Mutating a minibinder against the MGS-like domain of carbamoyl phosphate synthase

The surface this binder covers combines helices and loops, with hydrophobic side chains lying among threonines and charged residues. It belongs to the MGS-like domain in the C-terminal section of the carbamoyl phosphate synthase large chain from Methanocaldococcus jannaschii.

Target sequence: MELPIVGNVFISVRDRDKKHIVDVAKKLHELGFTIYATEGTAKVLRENGIPAILVKKISESPNDNILKLMRDGKMHLIINTSSGKKAKSDGYYIRRAAVDLGIPYITTIPGAKAAVKAIEAVKTGELSVYSLDELDARIKNRF

Starting minibinder, 76 residues: SEERLREMEEELKELIAAAQEEPNSPEMLRILEKAYMAILAKYIASLNSSERGRRIEGLIEKARALIEERRRRLAQ

Backbone model:
């Protein structure tokens, strides 16, 4: 699946990342994404003026959660820093679904910031002129 | 300007962190490549030989190496 430039993004972040995700979410909202979030994350986003649709954790609603939305083809981007590498965690199941469906799955704040940078660049068309090799050559030849 | 170069330096450090920490997938590779290209294009427009510019060029080389390694692994 190609990099989404618009669509639905699921955001769920651990407590220490909540203040760092606000700028990311604001930029995604400004780019036209609809934001779905778990309760704690949605609260922080809403407190900062960013609309978010509440999605229940898998443990809270086994049949009406982020996995159902993904299986129904409704999710285009996943940002989830909430879960470590624990087996059987919500993050484990979400990551597996994302791999199976080809949905970009991001697990860190740096990864989320990189995704915003990539989406902005594609939407503005600023990458259309040069290949990666051409840009690298210009750096090496500047002197 | 120095502020613009500082921003690029921080963006590259975050890109490197993402490249070191995120799982490798075709989707993540595309994200890293496009983010790298966007940062690199801005740096070319701002070229200088300052100490910060030299640090940025070092970070560019590191980011490129990490991205190429991911590409090689996905091709196997």
């Amino acid at each position: 699946m190609e990099l989404p430039i618009v669509g639905n993004v699921f955001i769920s972040v651990r407590d220490r990342d909540k203040k760092h995700i606000v700028d990311v979410a604001k930029k995604l909202h400004e780019l036209g994404f609809t934001i779905y979030a778990t309760e704690g994350t949605a609260k922080v986003l809403r407190e900062n003026g960013i609309p978010a649709i509440l999605v229940k954790k898998i443990s809270e609603s086994p049949n009406d959660n982020i996995l159902k939305l993904m299986r129904d083809g409704k999710m285009h981007l996943i940002i989830n820093t909430s879960s470590g590498k624990k087996a059987k965690s919500d993050g484990y199941y979400i990551r597996r679904a994302a791999v199976d469906l080809g949905i970009p799955y991001i697990t860190t704040i740096p990864g989320a910031k990189a995704a915003v940078k990539a989406i902005e660049a594609v939407k503005t068309g600023e990458l259309s002129v040069y290949s990666l090799d051409e840009l690298d050559a210009r750096i090496k030849n500047r002197f | 300007s120095e502020e613009r170069l500082r921003e690029m330096e921080e963006e590259l450090k975050e890109l490197i962190a993402a490249a070191q920490e995120e799982p490798n997938s075709p989707e993540m590779l595309r994200i890293l490549e496009k983010a790298y290209m966007a940062i690199l294009a801005k740096y070319i427009a701002s070229l200088n030989s300052s100490e910060r510019g030299r640090r940025i060029e070092g970070l560019i080389e590191k980011a490129r190496a990490l991205i190429e390694e991911r590409r090689r692994r996905l091709a196997q």

Every structure here is a prediction, and every effect on binding is computed from those models rather than measured.

Trial 1. Problem: Binder K42, on helix 2, sits near the like charge of target K117. What does K42->R do? Solution: Predicted binding is about the same, and the starting design remains the current lead. Arginine is also positive and stays near K117, so any repulsion probably persists.

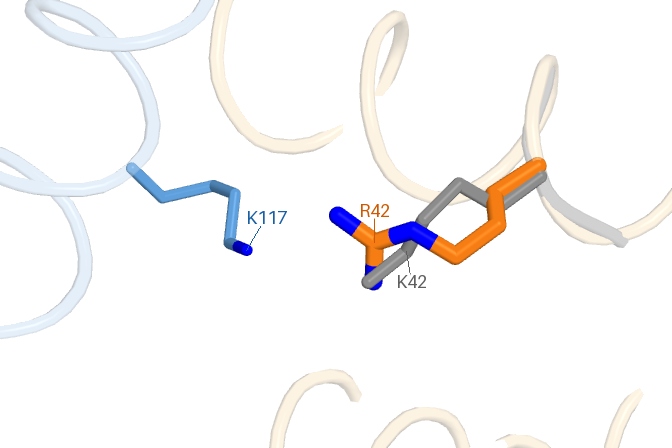
K42->R beside target K117, with the old side chain gray, the new one orange and the target blue. Throughout, dashed lines are the polar contacts of just the one model drawn; the text follows the consensus of the predictions, so the two can differ.

Trial 2. Problem: Binder A17, on helix 1, rests against target P110. How does A17->G fare? Solution: The prediction hardly moves, and the mutation is not kept. Glycine only grazes P110, which suggests that this methyl group contributes little.

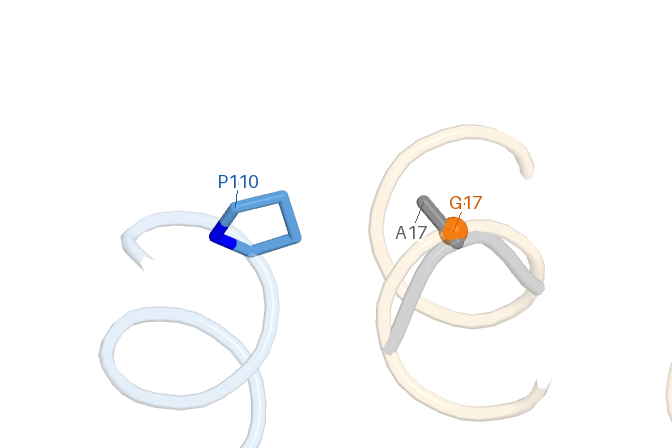
A17->G with target P110.

Trial 3. Problem: Binder I31, on helix 2, nestles among target L3, I106, A114 and A115. What follows from I31->N? Solution: The predicted loss is large. The binder can no longer be placed reliably on the target. A likely reason is that a polar amide sheds water to enter this hydrophobic patch and finds few hydrogen-bond partners in return.

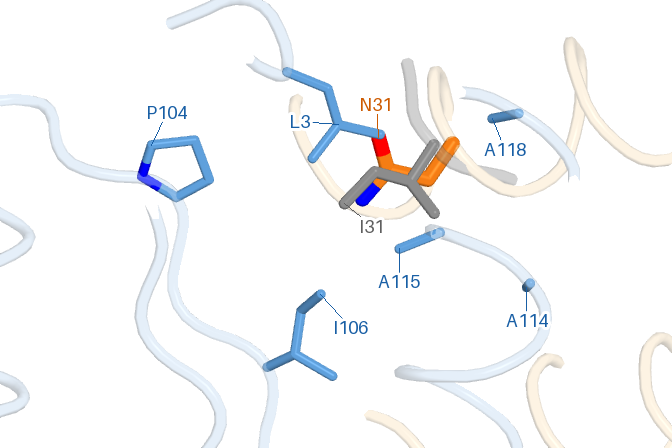
I31->N with target L3, P104, I106, A114, A115 and A118.

Trial 4. Problem: Binder E14, on helix 1, lies against target K113 and forms a salt bridge with it. What happens with E14->F? Solution: The variant is a better predicted binder and becomes the current lead. F14 touches both P110 and K113, while binder I44 loses contact with target I139. Covering the proline ring and the lysine's hydrocarbon stem may be worth more than a salt bridge that competes with water.

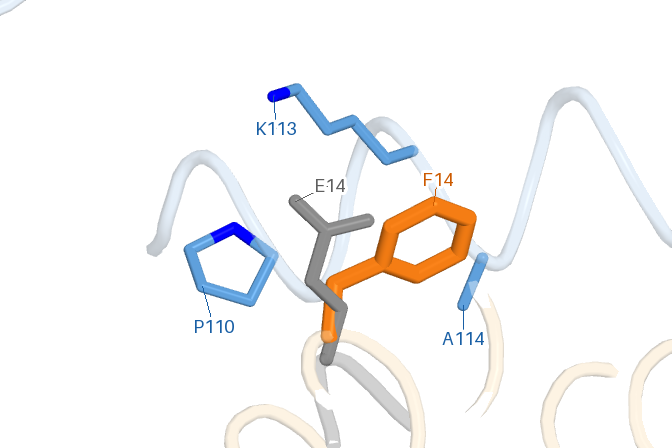
E14->F with target P110, K113 and A114.

Trial 5. Problem: Binder E22, in a loop, touches target I106, T107, T108 and G111, and hydrogen-bonds to the backbone and side chains of both threonines. What does E22->K do? Solution: Predicted binding is far weaker, and no trustworthy bound arrangement emerges. A carboxylate accepts hydrogen bonds whereas lysine's amino group donates them, so lysine probably cannot satisfy this target loop.

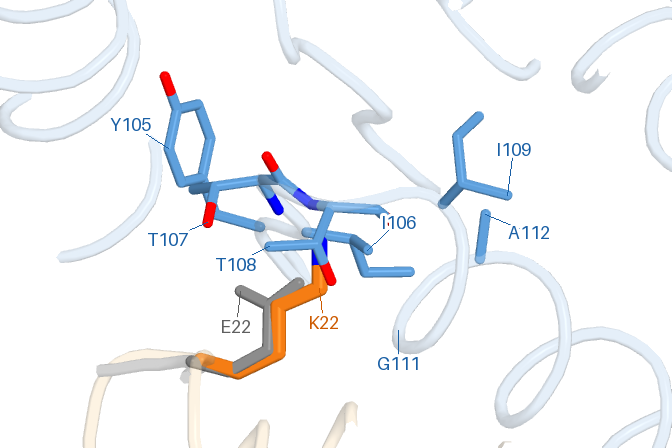
E22->K, laid onto the earlier design's pose, with the target stretch Y105 to I109, G111 and A112.

Trial 6. Problem: Binder E22 is still bonded to target T107 and T108 in the current lead. How does E22->G compare? Solution: This is a much poorer predicted binder. Glycine just brushes T107, the threonine hydrogen bonds vanish, and binder M28 leaves target I106, although binder I44 gains a backbone hydrogen bond to target R142. With both replacements failing, losing the carboxylate's network seems damaging in itself.

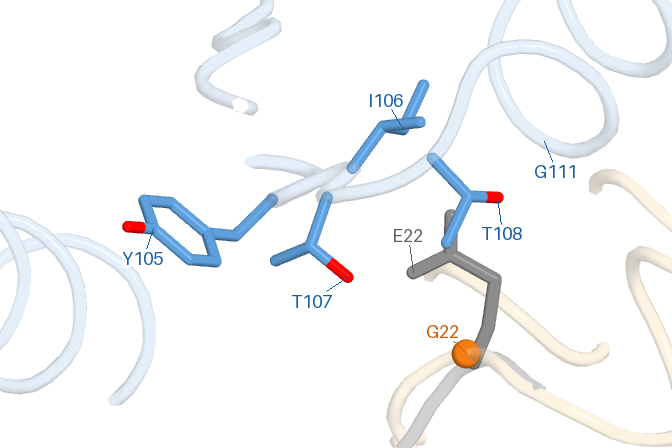
E22->G with target Y105, I106, T107, T108 and G111.

Trial 7. Problem: Binder R30, on helix 2, hydrogen-bonds to the backbone of target M1. What comes of R30->S? Solution: The result is level with the current lead, which stays. Serine makes no lasting target contact, and binder I44 regains target I139. A bond to a chain end, which is often mobile, may be worth little.

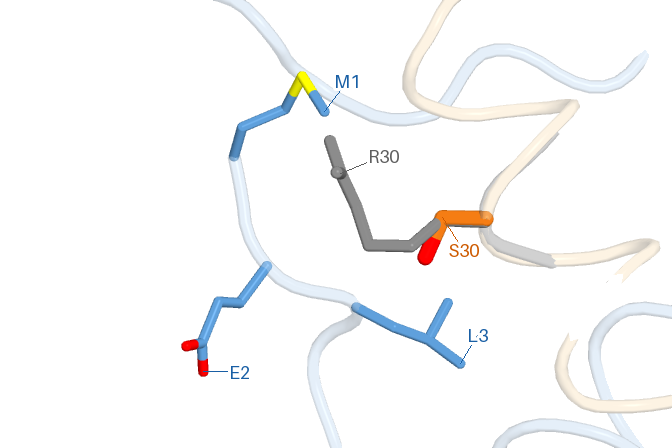
R30->S with target M1, E2 and L3.

Trial 8. Problem: Binder E27, on helix 2, lies against target G102 and P104. What is the effect of E27->W? Solution: Predicted binding is essentially unchanged, so E27 stays. Tryptophan keeps those contacts, reaches target M1, E2 and L3, and hydrogen-bonds to the G102 backbone. Binder R30 gains a salt bridge with target E2, but binder M28 loses target I106, so gains and losses may cancel.

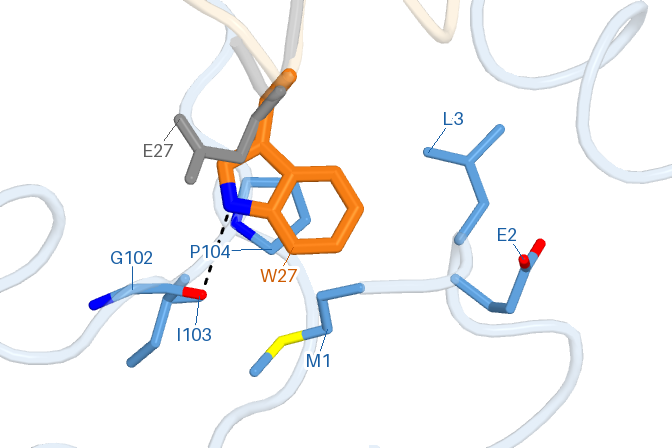
E27->W with target M1, E2, L3, G102, I103 and P104.

Trial 9. Problem: Binder F14 covers target P110 and K113. How does F14->W fare? Solution: There is no clear predicted gain or loss, and F14 is retained. Tryptophan touches the same residues, so its larger ring apparently finds nothing more to use.

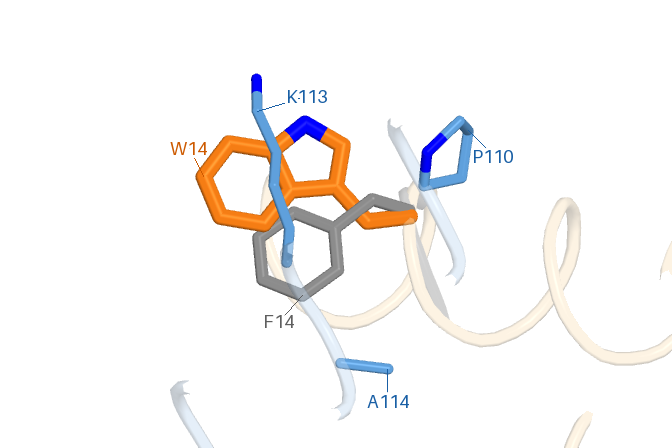
F14->W with target P110, K113 and A114.

Trial 10. Problem: Binder K42 still sits near the positive charge of target K117. What does K42->Y do? Solution: Predicted binding is weaker. Tyrosine finds no stable partner on the target, and although binder I44 regains target I139, binder R4 now approaches K117. One repulsion may simply have replaced another, but the contacts do not fully explain the loss.

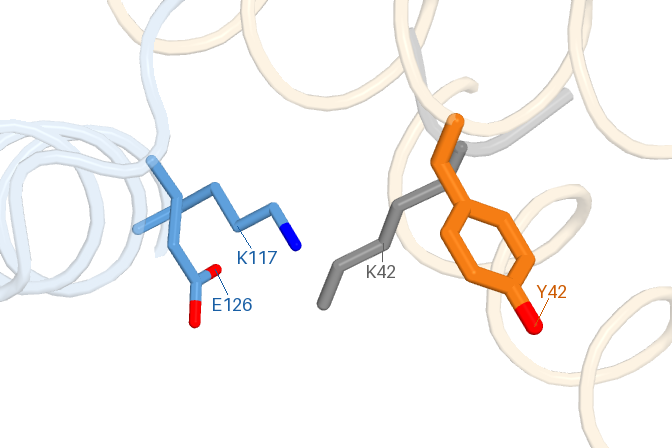
K42->Y with target K117 and E126.

Trial 11. Problem: Binder A18, on helix 1, sits against target P110. What follows from A18->V? Solution: It brings a large predicted loss, and the model cannot settle on a bound position. The fit here is probably too tight for a branched side chain, and valine also suits helices less well than alanine.

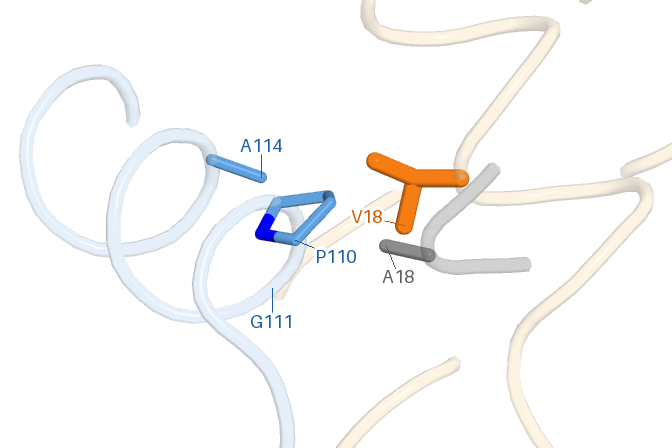
A18->V with target P110, G111 and A114.

Trial 12. Problem: Binder K34, on helix 2, lies across target A118, V122 and L127. What happens with K34->Y? Solution: Predicted binding is stronger, and this variant, which also carries F14, becomes the current lead. Tyrosine keeps those contacts and adds target L3. Elsewhere, binder I39 and I44 pick up target K117 and I139 respectively, while binder Y43 and L47 stop packing against I139 and R142. An aromatic ring plausibly suits this hydrophobic patch better than a charged chain.

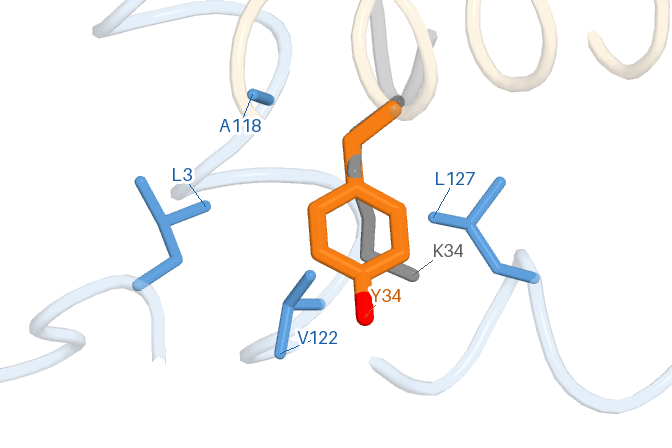
K34->Y with target L3, A118, V122 and L127.

Trial 13. Problem: Binder S50, in the loop between helices 2 and 3, has no persistent target contact. What does S50->G do? Solution: The variant is a poorer predicted binder. Glycine makes no lasting contact either, but binder I39 loses target K117, binder Y43 regains target I139, and binder R64 meets target D136 while nearing the like charge of target K140. A more flexible loop may let the helices shift.

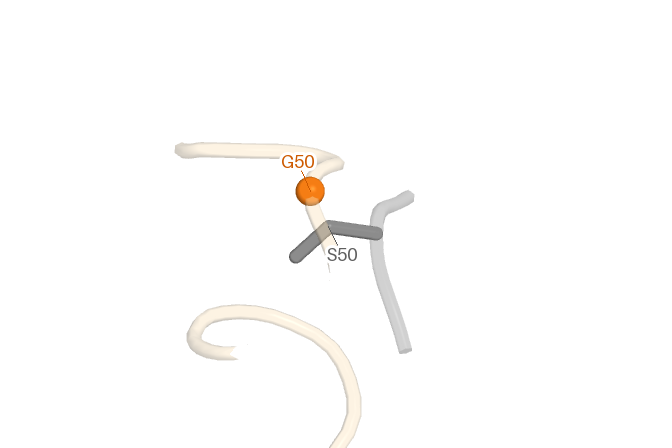
S50->G, with no target residue near enough to draw.

Trial 14. Problem: Binder E57, on helix 3, touches target F143 in the current lead. What comes of E57->N? Solution: Predicted binding holds steady, and the mutation is not carried forward. Asparagine also touches F143, so this contact appears not to need a charge.

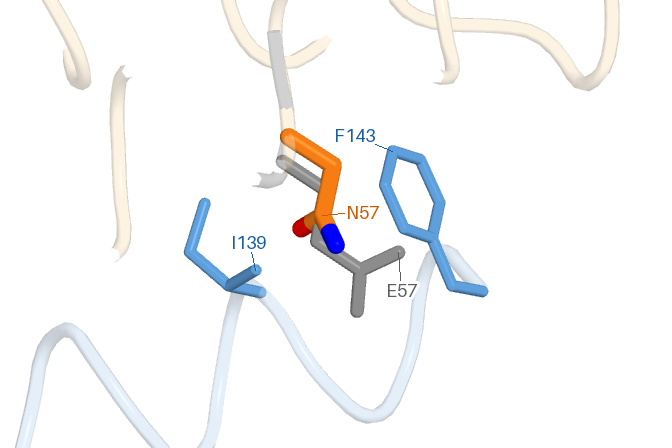
E57->N with target I139 and F143.

Trial 15. Problem: Binder L15, on helix 1, only skims target A114. How does L15->V fare? Solution: The outcome is a predicted loss. Valine skims A114 too, so target contacts do not explain it. Leucine may better support the binder's own helix or core.

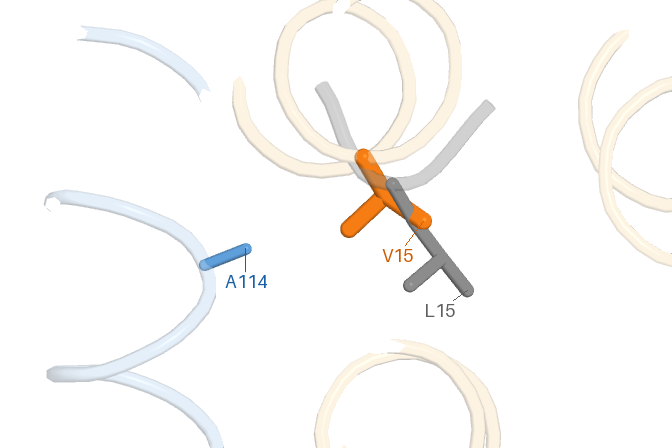
L15->V with target A114.

Trial 16. Problem: Binder F14 rests against target K113 in the current lead. What is the effect of F14->Y? Solution: The two designs are predicted to bind about equally, and F14 stays. Tyrosine touches P110 and K113 and hydrogen-bonds to K113, perhaps only repaying the cost of displacing water. The ring shared by phenylalanine, tryptophan and tyrosine seems to be what counts.

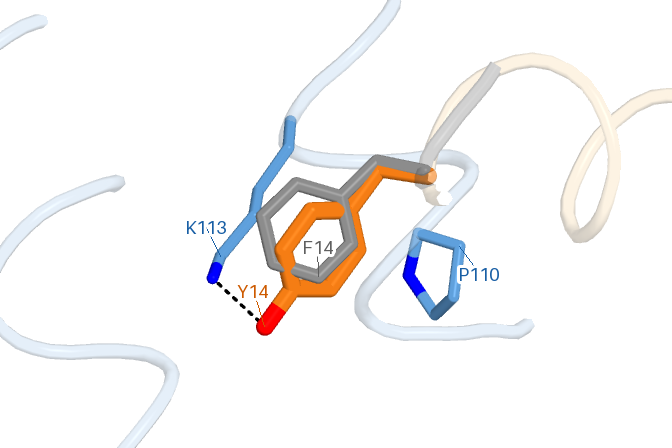
F14->Y with target P110 and K113.

The best design overall is E14->F + K34->Y, a far better predicted binder than the start, with a confidently modelled interface.

Final sequence: SEERLREMEEELKFLIAAAQEEPNSPEMLRILEYAYMAILAKYIASLNSSERGRRIEGLIEKARALIEERRRRLAQ

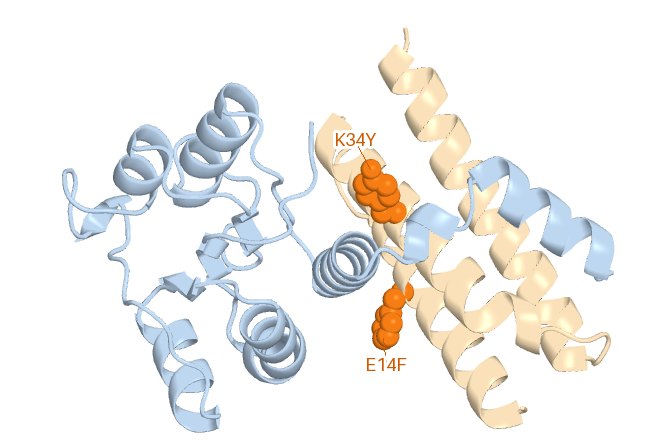
The final complex, with the target pale blue, the binder pale orange and the side chains from E14->F + K34->Y as orange spheres.

The predictions favor a binder that covers this target's hydrophobic patches and satisfies its threonine loop. That means glutamate at binder position 22 for target T107 and T108, a hydrophobic side chain such as isoleucine at 31 for target I106, A114 and A115, and a small alanine at 18 against target P110. They also favor an aromatic ring at binder position 14, beside target K113, and tyrosine at 34, against target L3, A118, V122 and L127.

Binder positions 17, 27, 30 and 57 tolerate the replacements tried, as 42 tolerates arginine, without predicted benefit. The changes to avoid most are removing the carboxylate at 22, making 31 polar and adding bulk at 18. The predictions also disfavor tyrosine at 42, valine at 15 and glycine at 50, even though these positions make little direct contact with the target.